A binder for this site on human Golgin subfamily A member 7 faced a mixed chemical problem. Tyrosine and leucine side chains lay among charged groups and exposed loop backbone, so covering the greasy parts also meant accommodating the polar atoms beside them.

Target sequence: MRPQQAPVSGKVFIQRDYSSGTRCQFQTKFPAELENRIDRQQFEETVRTLNNLYAEAEKLGGQSYLEGCLACLTAYTIFLCMETHYEKVLKKVSKYIQEQNEKIYAPQGLLLTDPIERGLRVIEITIYEDRGMSSGR

Starting minibinder, 70 residues: SLREMLLAIFEERFKEIPQVARWAKELINIYLNRTDSPAMQVYYFMKVLRQQTAVFKHHMKKKLAAELNQ

Folding the sequences together gives this model.
């Protein structure tokens, strides 16, 4: 639907929370622009789930320790050559965002952009014109 | 200085996608400003490098796919 979408009404940017170290996590504050499009609980669940996935990406474990050892030995070049645990979890994030868009956001005229497209700096939510709501309640 | 060295590494590593280089440098500066400890600065650098390399690889794949479709 990329070129055949309704006119964009606006965009909302959910800011990254830098207070807890280098872990990617986003603020859960519900933006007022979405009050008539989605439920606060649905939005908060989306952001919390994303934050949990990004926390999973940061976890140290067997593969993460191996990655660290190889990074030291290869002067960080190994990250370019093999799929890291971080990247595996980012794929899970991508699937979750696609699912959320299809089930919850797209029906309400919204589109979540995967934060990886914006360098993990913001969650961009595009707001499209209301479908049939102009005669509205 | 250590800060300048770390920033130069990001610039060189991500030079193929200058926007990622800019993002990585902006991000690391947030954390480097929180400490003067070289050990903590290297720790933050390693964490940001791992994270932003994943971003870089995503954008490189998109760039290469677009070039192949031309």

All structures and effects described here came from computation, not from experiment.

The first design combined L27R in the binder's helix 2 with K57Q in helix 3. Leu27 had rested against the target's Arg16 and Tyr18. Lys57 had formed a salt bridge with target Glu87, touched Leu80 and hydrogen-bonded to the backbone of Phe79 and Met82. The predicted hold on the target was neither tighter nor looser, and the starting design remained the current lead. Arg27 reached the backbone of target Gly119 and Leu120 but brought its positive charge near Arg16, while Gln57 traded the lysine's contacts for a hydrogen bond to target Glu83. Gains and losses may have cancelled.

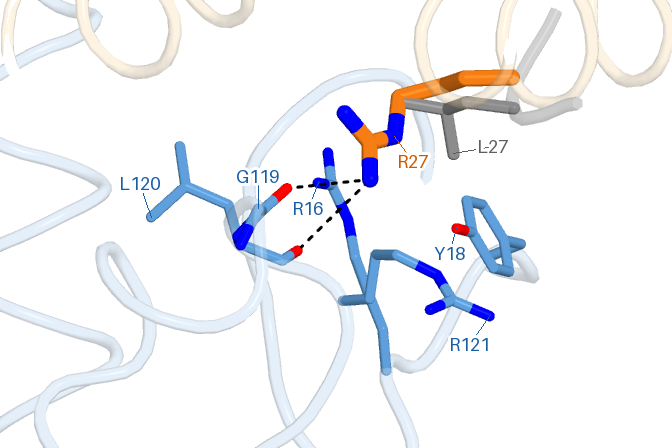
L27R, with the old side chain in gray, the new one in orange, and target Arg16, Tyr18, Gly119, Leu120 and Arg121 in blue. These views use one predicted model apiece and draw its polar contacts as dashes; a bond that most other predictions lack is treated as absent in the text.

Next came R34Q in helix 2 and Q51F in helix 3. Arg34 had hydrogen-bonded to the backbone of target Tyr18. Gln51 had bonded to target Arg16, Tyr86 and the Thr22 backbone while lying against Tyr86 and Leu120. Binding was expected to decrease relative to the current lead, and both swaps were dropped. Gln34 only grazed Tyr18, and Phe51 kept the packing without the hydrogen bonds. A phenyl ring cannot replace an amide's polar links, which probably mattered, though either swap could have been responsible.

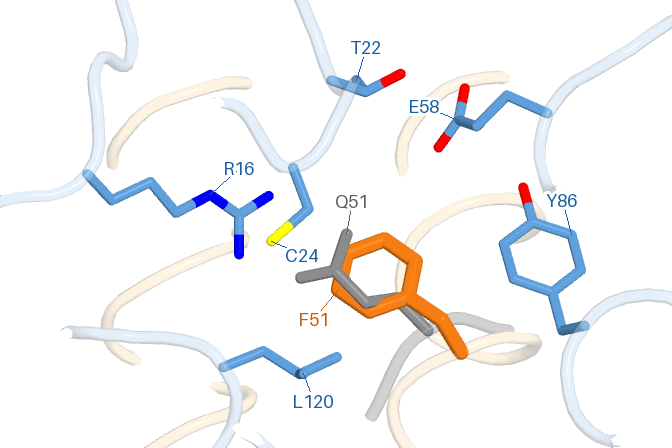
Q51F among target residues including Arg16, Thr22, Glu58, Tyr86 and Leu120.

F10L, I28L and A54P placed a swap in each binder helix. Phe10 and Ile28 had made no lasting contact with the target, and Ala54 had only brushed its Tyr86, Glu87, Leu90 and Ile116. With these swaps, modelled binding appeared enhanced, and this design became the current lead. Pro54 settled against target Tyr86, Glu87 and Leu90, and binder Arg50 gained a salt bridge to target Glu58. Neither new leucine engaged the target. Proline often disrupts helices, but here its ring may have filled space that alanine left open. No design isolated its contribution.

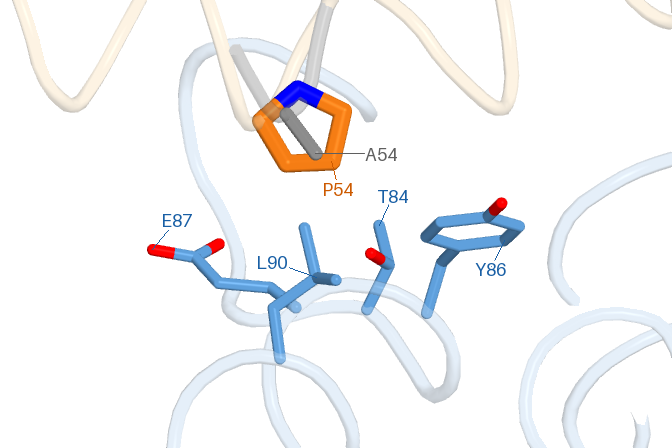
A54P beside target Thr84, Tyr86, Glu87 and Leu90.

W23F and R34K both altered helix 2. Trp23 had lain across target Arg118, Gly119 and Arg121, and Arg34 had bonded to the target's Tyr18 backbone. This variant was predicted to perform worse than the current lead and was set aside. Phe23 touched target Arg16 and Arg121 but left Arg118 and Gly119, and Lys34 scarcely reached Tyr18. Although both swaps preserved chemical class, the smaller side chains seemed unable to span the same distances.

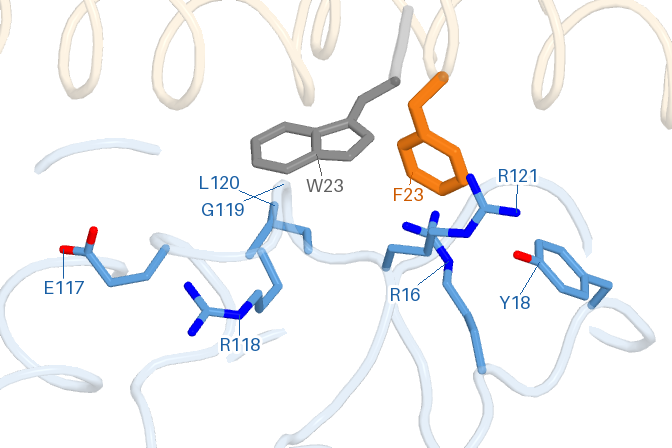
W23F with target Arg16, Tyr18 and the stretch from Glu117 to Arg121.

Another design paired R34M with K47E in helix 3, replacing the arginine bonded to the target's Tyr18 backbone and the lysine salt-bridged to its Glu58. Introducing the pair lowered computed binding, so neither was kept. Met34, which has no side-chain hydrogen-bond donor, made only glancing contact with Tyr18. Glu47 hydrogen-bonded to target Thr22 and Ser64 but sat close to the negative charge of Glu58. Repulsion there and the lost backbone bond were both plausible causes.

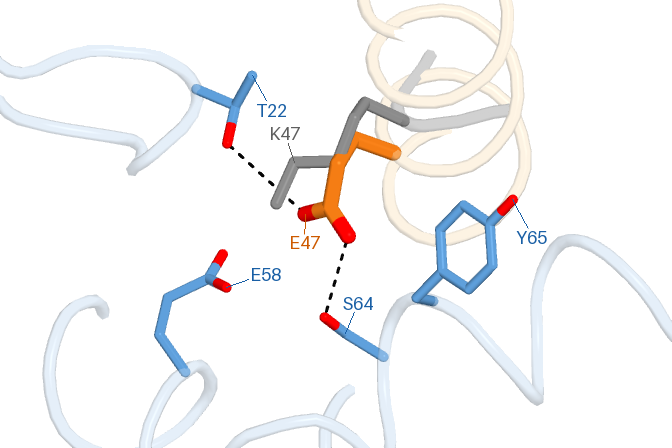
K47E near target Thr22, Glu58, Ser64 and Tyr65.

W23F was then tried alone, again removing the indole that covered target Arg118, Gly119 and Arg121. The predicted hold was probably looser, and the current lead stood. Phe23 lay against target Arg16, Tyr18 and Arg121, and binder Arg34 lost its bond to the Tyr18 backbone despite being unchanged. This suggested, tentatively, that the larger ring suited this surface and helped position helix 2.

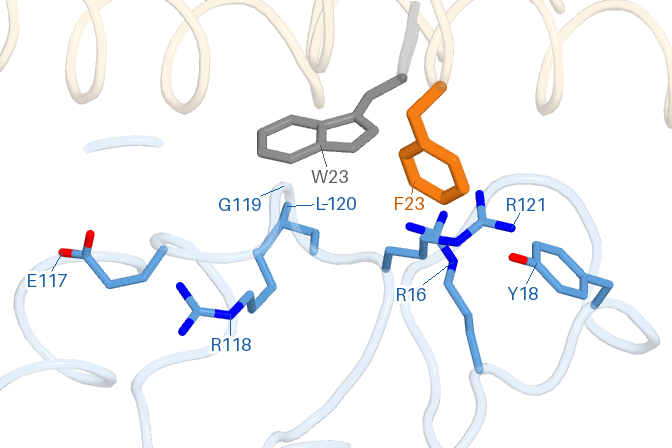
W23F as a single swap, with target residues including Arg16, Tyr18, Arg118, Gly119 and Arg121.

H59F, in helix 3, replaced a histidine that had hydrogen-bonded to the backbone of target Ile116 and leaned on Glu117. Binding was expected to stay level with the current lead, which was retained. Phe59 still leaned on Glu117 without the hydrogen bond, implying that a ring's packing might suffice here.

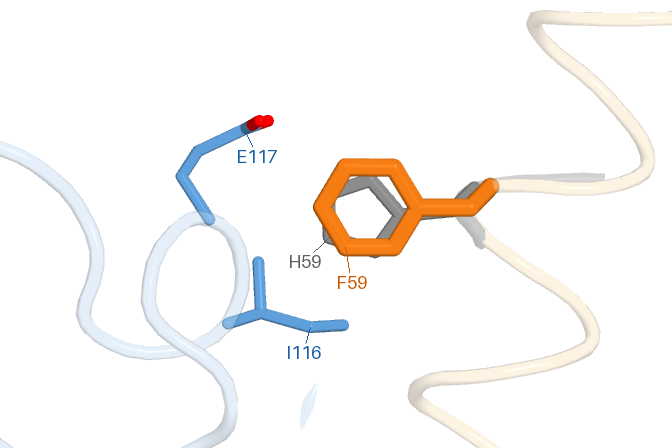
H59F next to target Ile116 and Glu117.

L6M changed a helix 1 leucine that had no persistent contact with the target. In its presence, modelled binding appeared enhanced, and the design became the current lead. Met6 made no persistent contact either, so the interface contacts did not explain the gain.

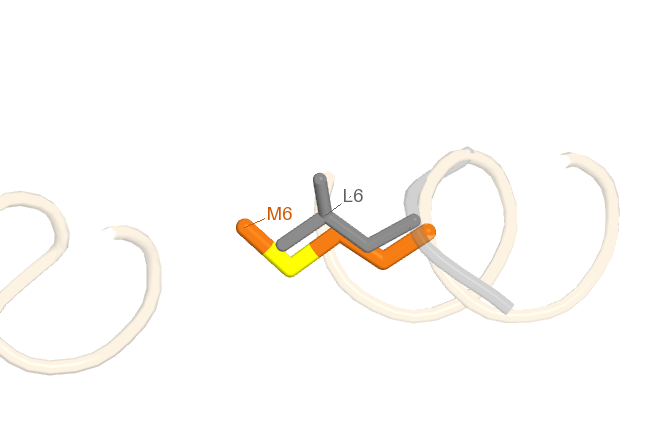
L6M, with no target residue close enough to draw.

K15R, in a binder loop, came with Q52I in helix 3. Lys15 had not engaged the target, whereas Gln52 had hydrogen-bonded to the backbone of its Gly119. The variant was predicted to perform slightly better than the current lead and replaced it. Arg15 also found no regular partner, and Ile52 merely skimmed Gly119. Elsewhere, binder Met46 gained packing against target Ala71, while binder Arg50 and Gln51 shed some contacts. The Gly119 bond looked dispensable, but the small gain could not be assigned to either swap.

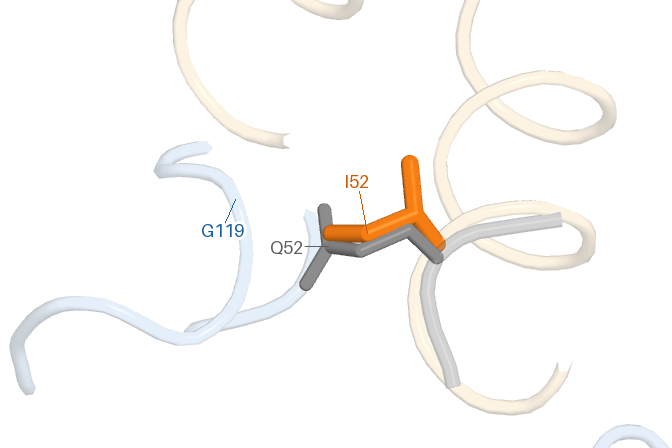
Q52I beside target Gly119.

L64K put a charged side chain near the end of helix 3, where leucine had made no sustained contact with the target. Introducing it lowered predicted binding sharply, and it was discarded. Lys64 did not engage the target either, yet distant contacts shifted: binder Arg34 and Arg50 lost bonds to the backbone of target Gly21 and Ala57, respectively, while new packing appeared along helix 3. Leu64 may have supported the binder's own fold, although the contacts could not establish that.

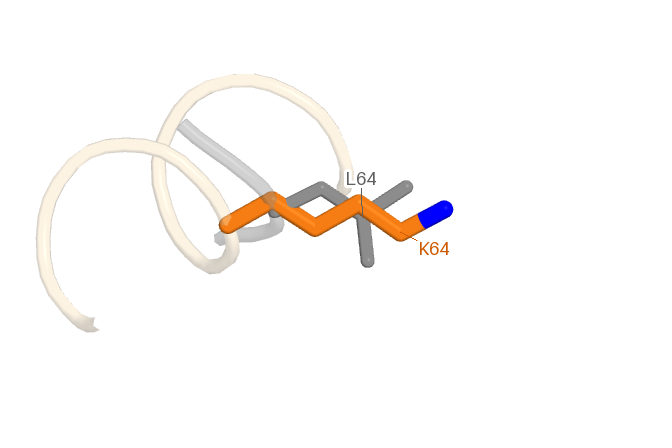
L64K, with no target residue near enough to be shown.

L27A, R50T and K62Y spanned helices 2 and 3. Leu27 had touched target Tyr18, and Lys62 had formed a salt bridge with target Glu117. Arg50 had paired with target Glu58, bonded to the backbone of Ala57 and Glu58, and lain against Tyr76 and Tyr86. The computed hold was looser, and the current lead was unchanged. Ala27 fell out of contact, Tyr62 hardly met Glu117, and Thr50 hydrogen-bonded to Tyr76 and touched Tyr86 but no longer reached Ala57 or Glu58. Losing positive partners for the target's glutamates was a likely cost, though inseparable from the lost leucine packing.

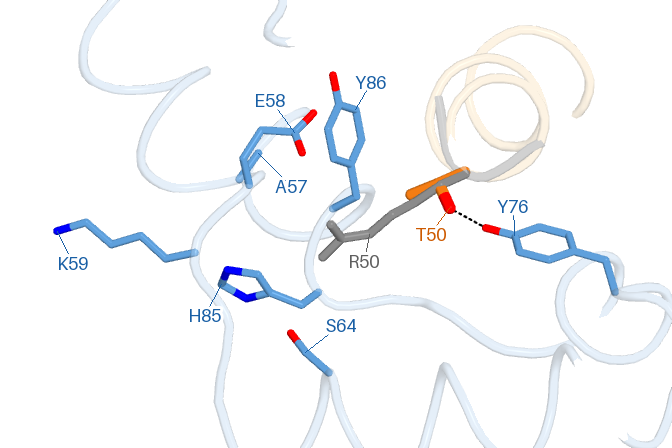
R50T among target residues including Ala57, Glu58, Tyr76 and Tyr86.

V42I enlarged a helix 3 valine that had no stable partner on the target. Binding was expected to stay level with the current lead, so valine remained. Ile42 found no stable partner either, consistent with an extra carbon that added nothing to the interface.

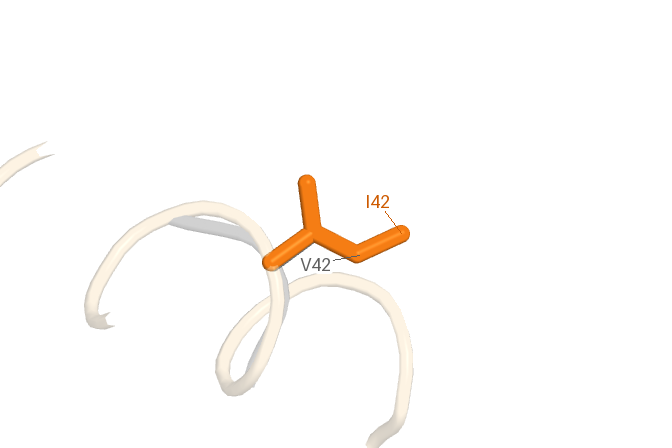
V42I, with no target residue within drawing range.

K47Q removed the charge from the helix 3 lysine that touched target Thr22 and paired with Glu58. Modelled binding appeared unaffected, and the swap was not carried forward. Gln47 kept the Thr22 contact without the salt bridge. That bridge therefore seemed to contribute little, and the earlier setback with K47E more likely reflected repulsion or the accompanying R34M.

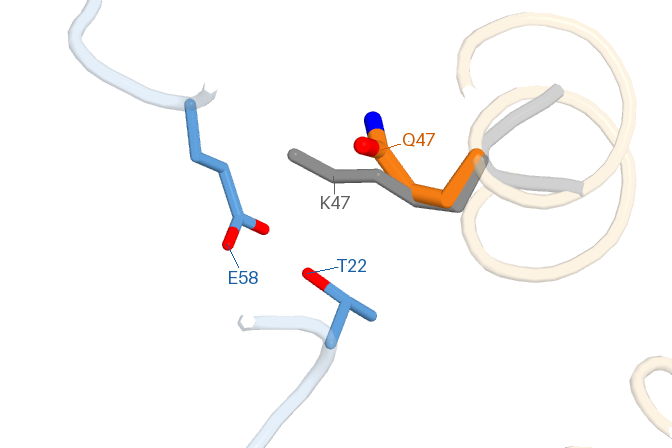
K47Q with target Thr22 and Glu58.

Q51D put a shorter, acidic side chain in helix 3, where glutamine had hydrogen-bonded to target Arg16, Glu58 and the Thr22 backbone and rested on Tyr86. This variant was predicted to perform far worse than the current lead and was rejected. Asp51 retained only the Tyr86 packing. Like phenylalanine earlier, aspartate lacked an amide able both to donate and to accept hydrogen bonds, which probably broke this network. Its negative charge near Glu58 may have added to the penalty.

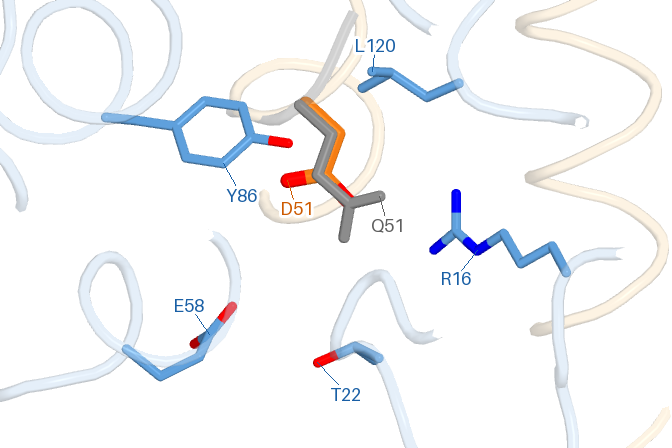
Q51D with target Arg16, Thr22, Glu58, Tyr86 and Leu120.

The best design overall carried L6M, F10L, K15R, I28L, Q52I and A54P. It was predicted to bind far better than the starting design, with moderate confidence in the modelled interface.

Final sequence: SLREMMLAILEERFREIPQVARWAKELLNIYLNRTDSPAMQVYYFMKVLRQITPVFKHHMKKKLAAELNQ

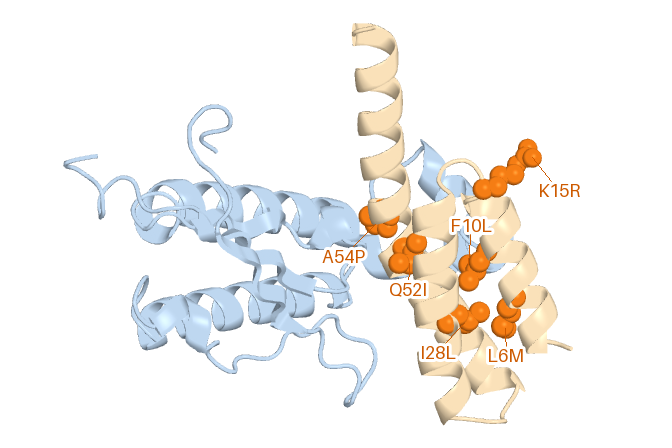
The whole final complex, with the target in pale blue, the binder in pale orange and the side chains that differ from the start as orange spheres.

The predictions favored a binder whose helices 2 and 3 combined packing with far-reaching polar side chains. The clearest preference at the interface was for glutamine at binder position 51, linking target Arg16, Glu58 and Thr22. Tryptophan was probably preferred at position 23, across target Arg118, Gly119 and Arg121. Combined swaps gave less direct support for binder Arg34 on the target's loop backbone, and for binder Arg50 and Lys62 opposite target Glu58 and Glu117. Binder Pro54, against target Glu87 and Leu90, belonged to a favored combination, while position 47 tolerated a neutral amide and position 59 a nonpolar ring. Outside the direct contacts, the predictions favored methionine at binder position 6 and leucine over lysine at 64. They argued against shortening the long contact residues at 23, 34 and 50, and against placing acidic side chains near target Glu58.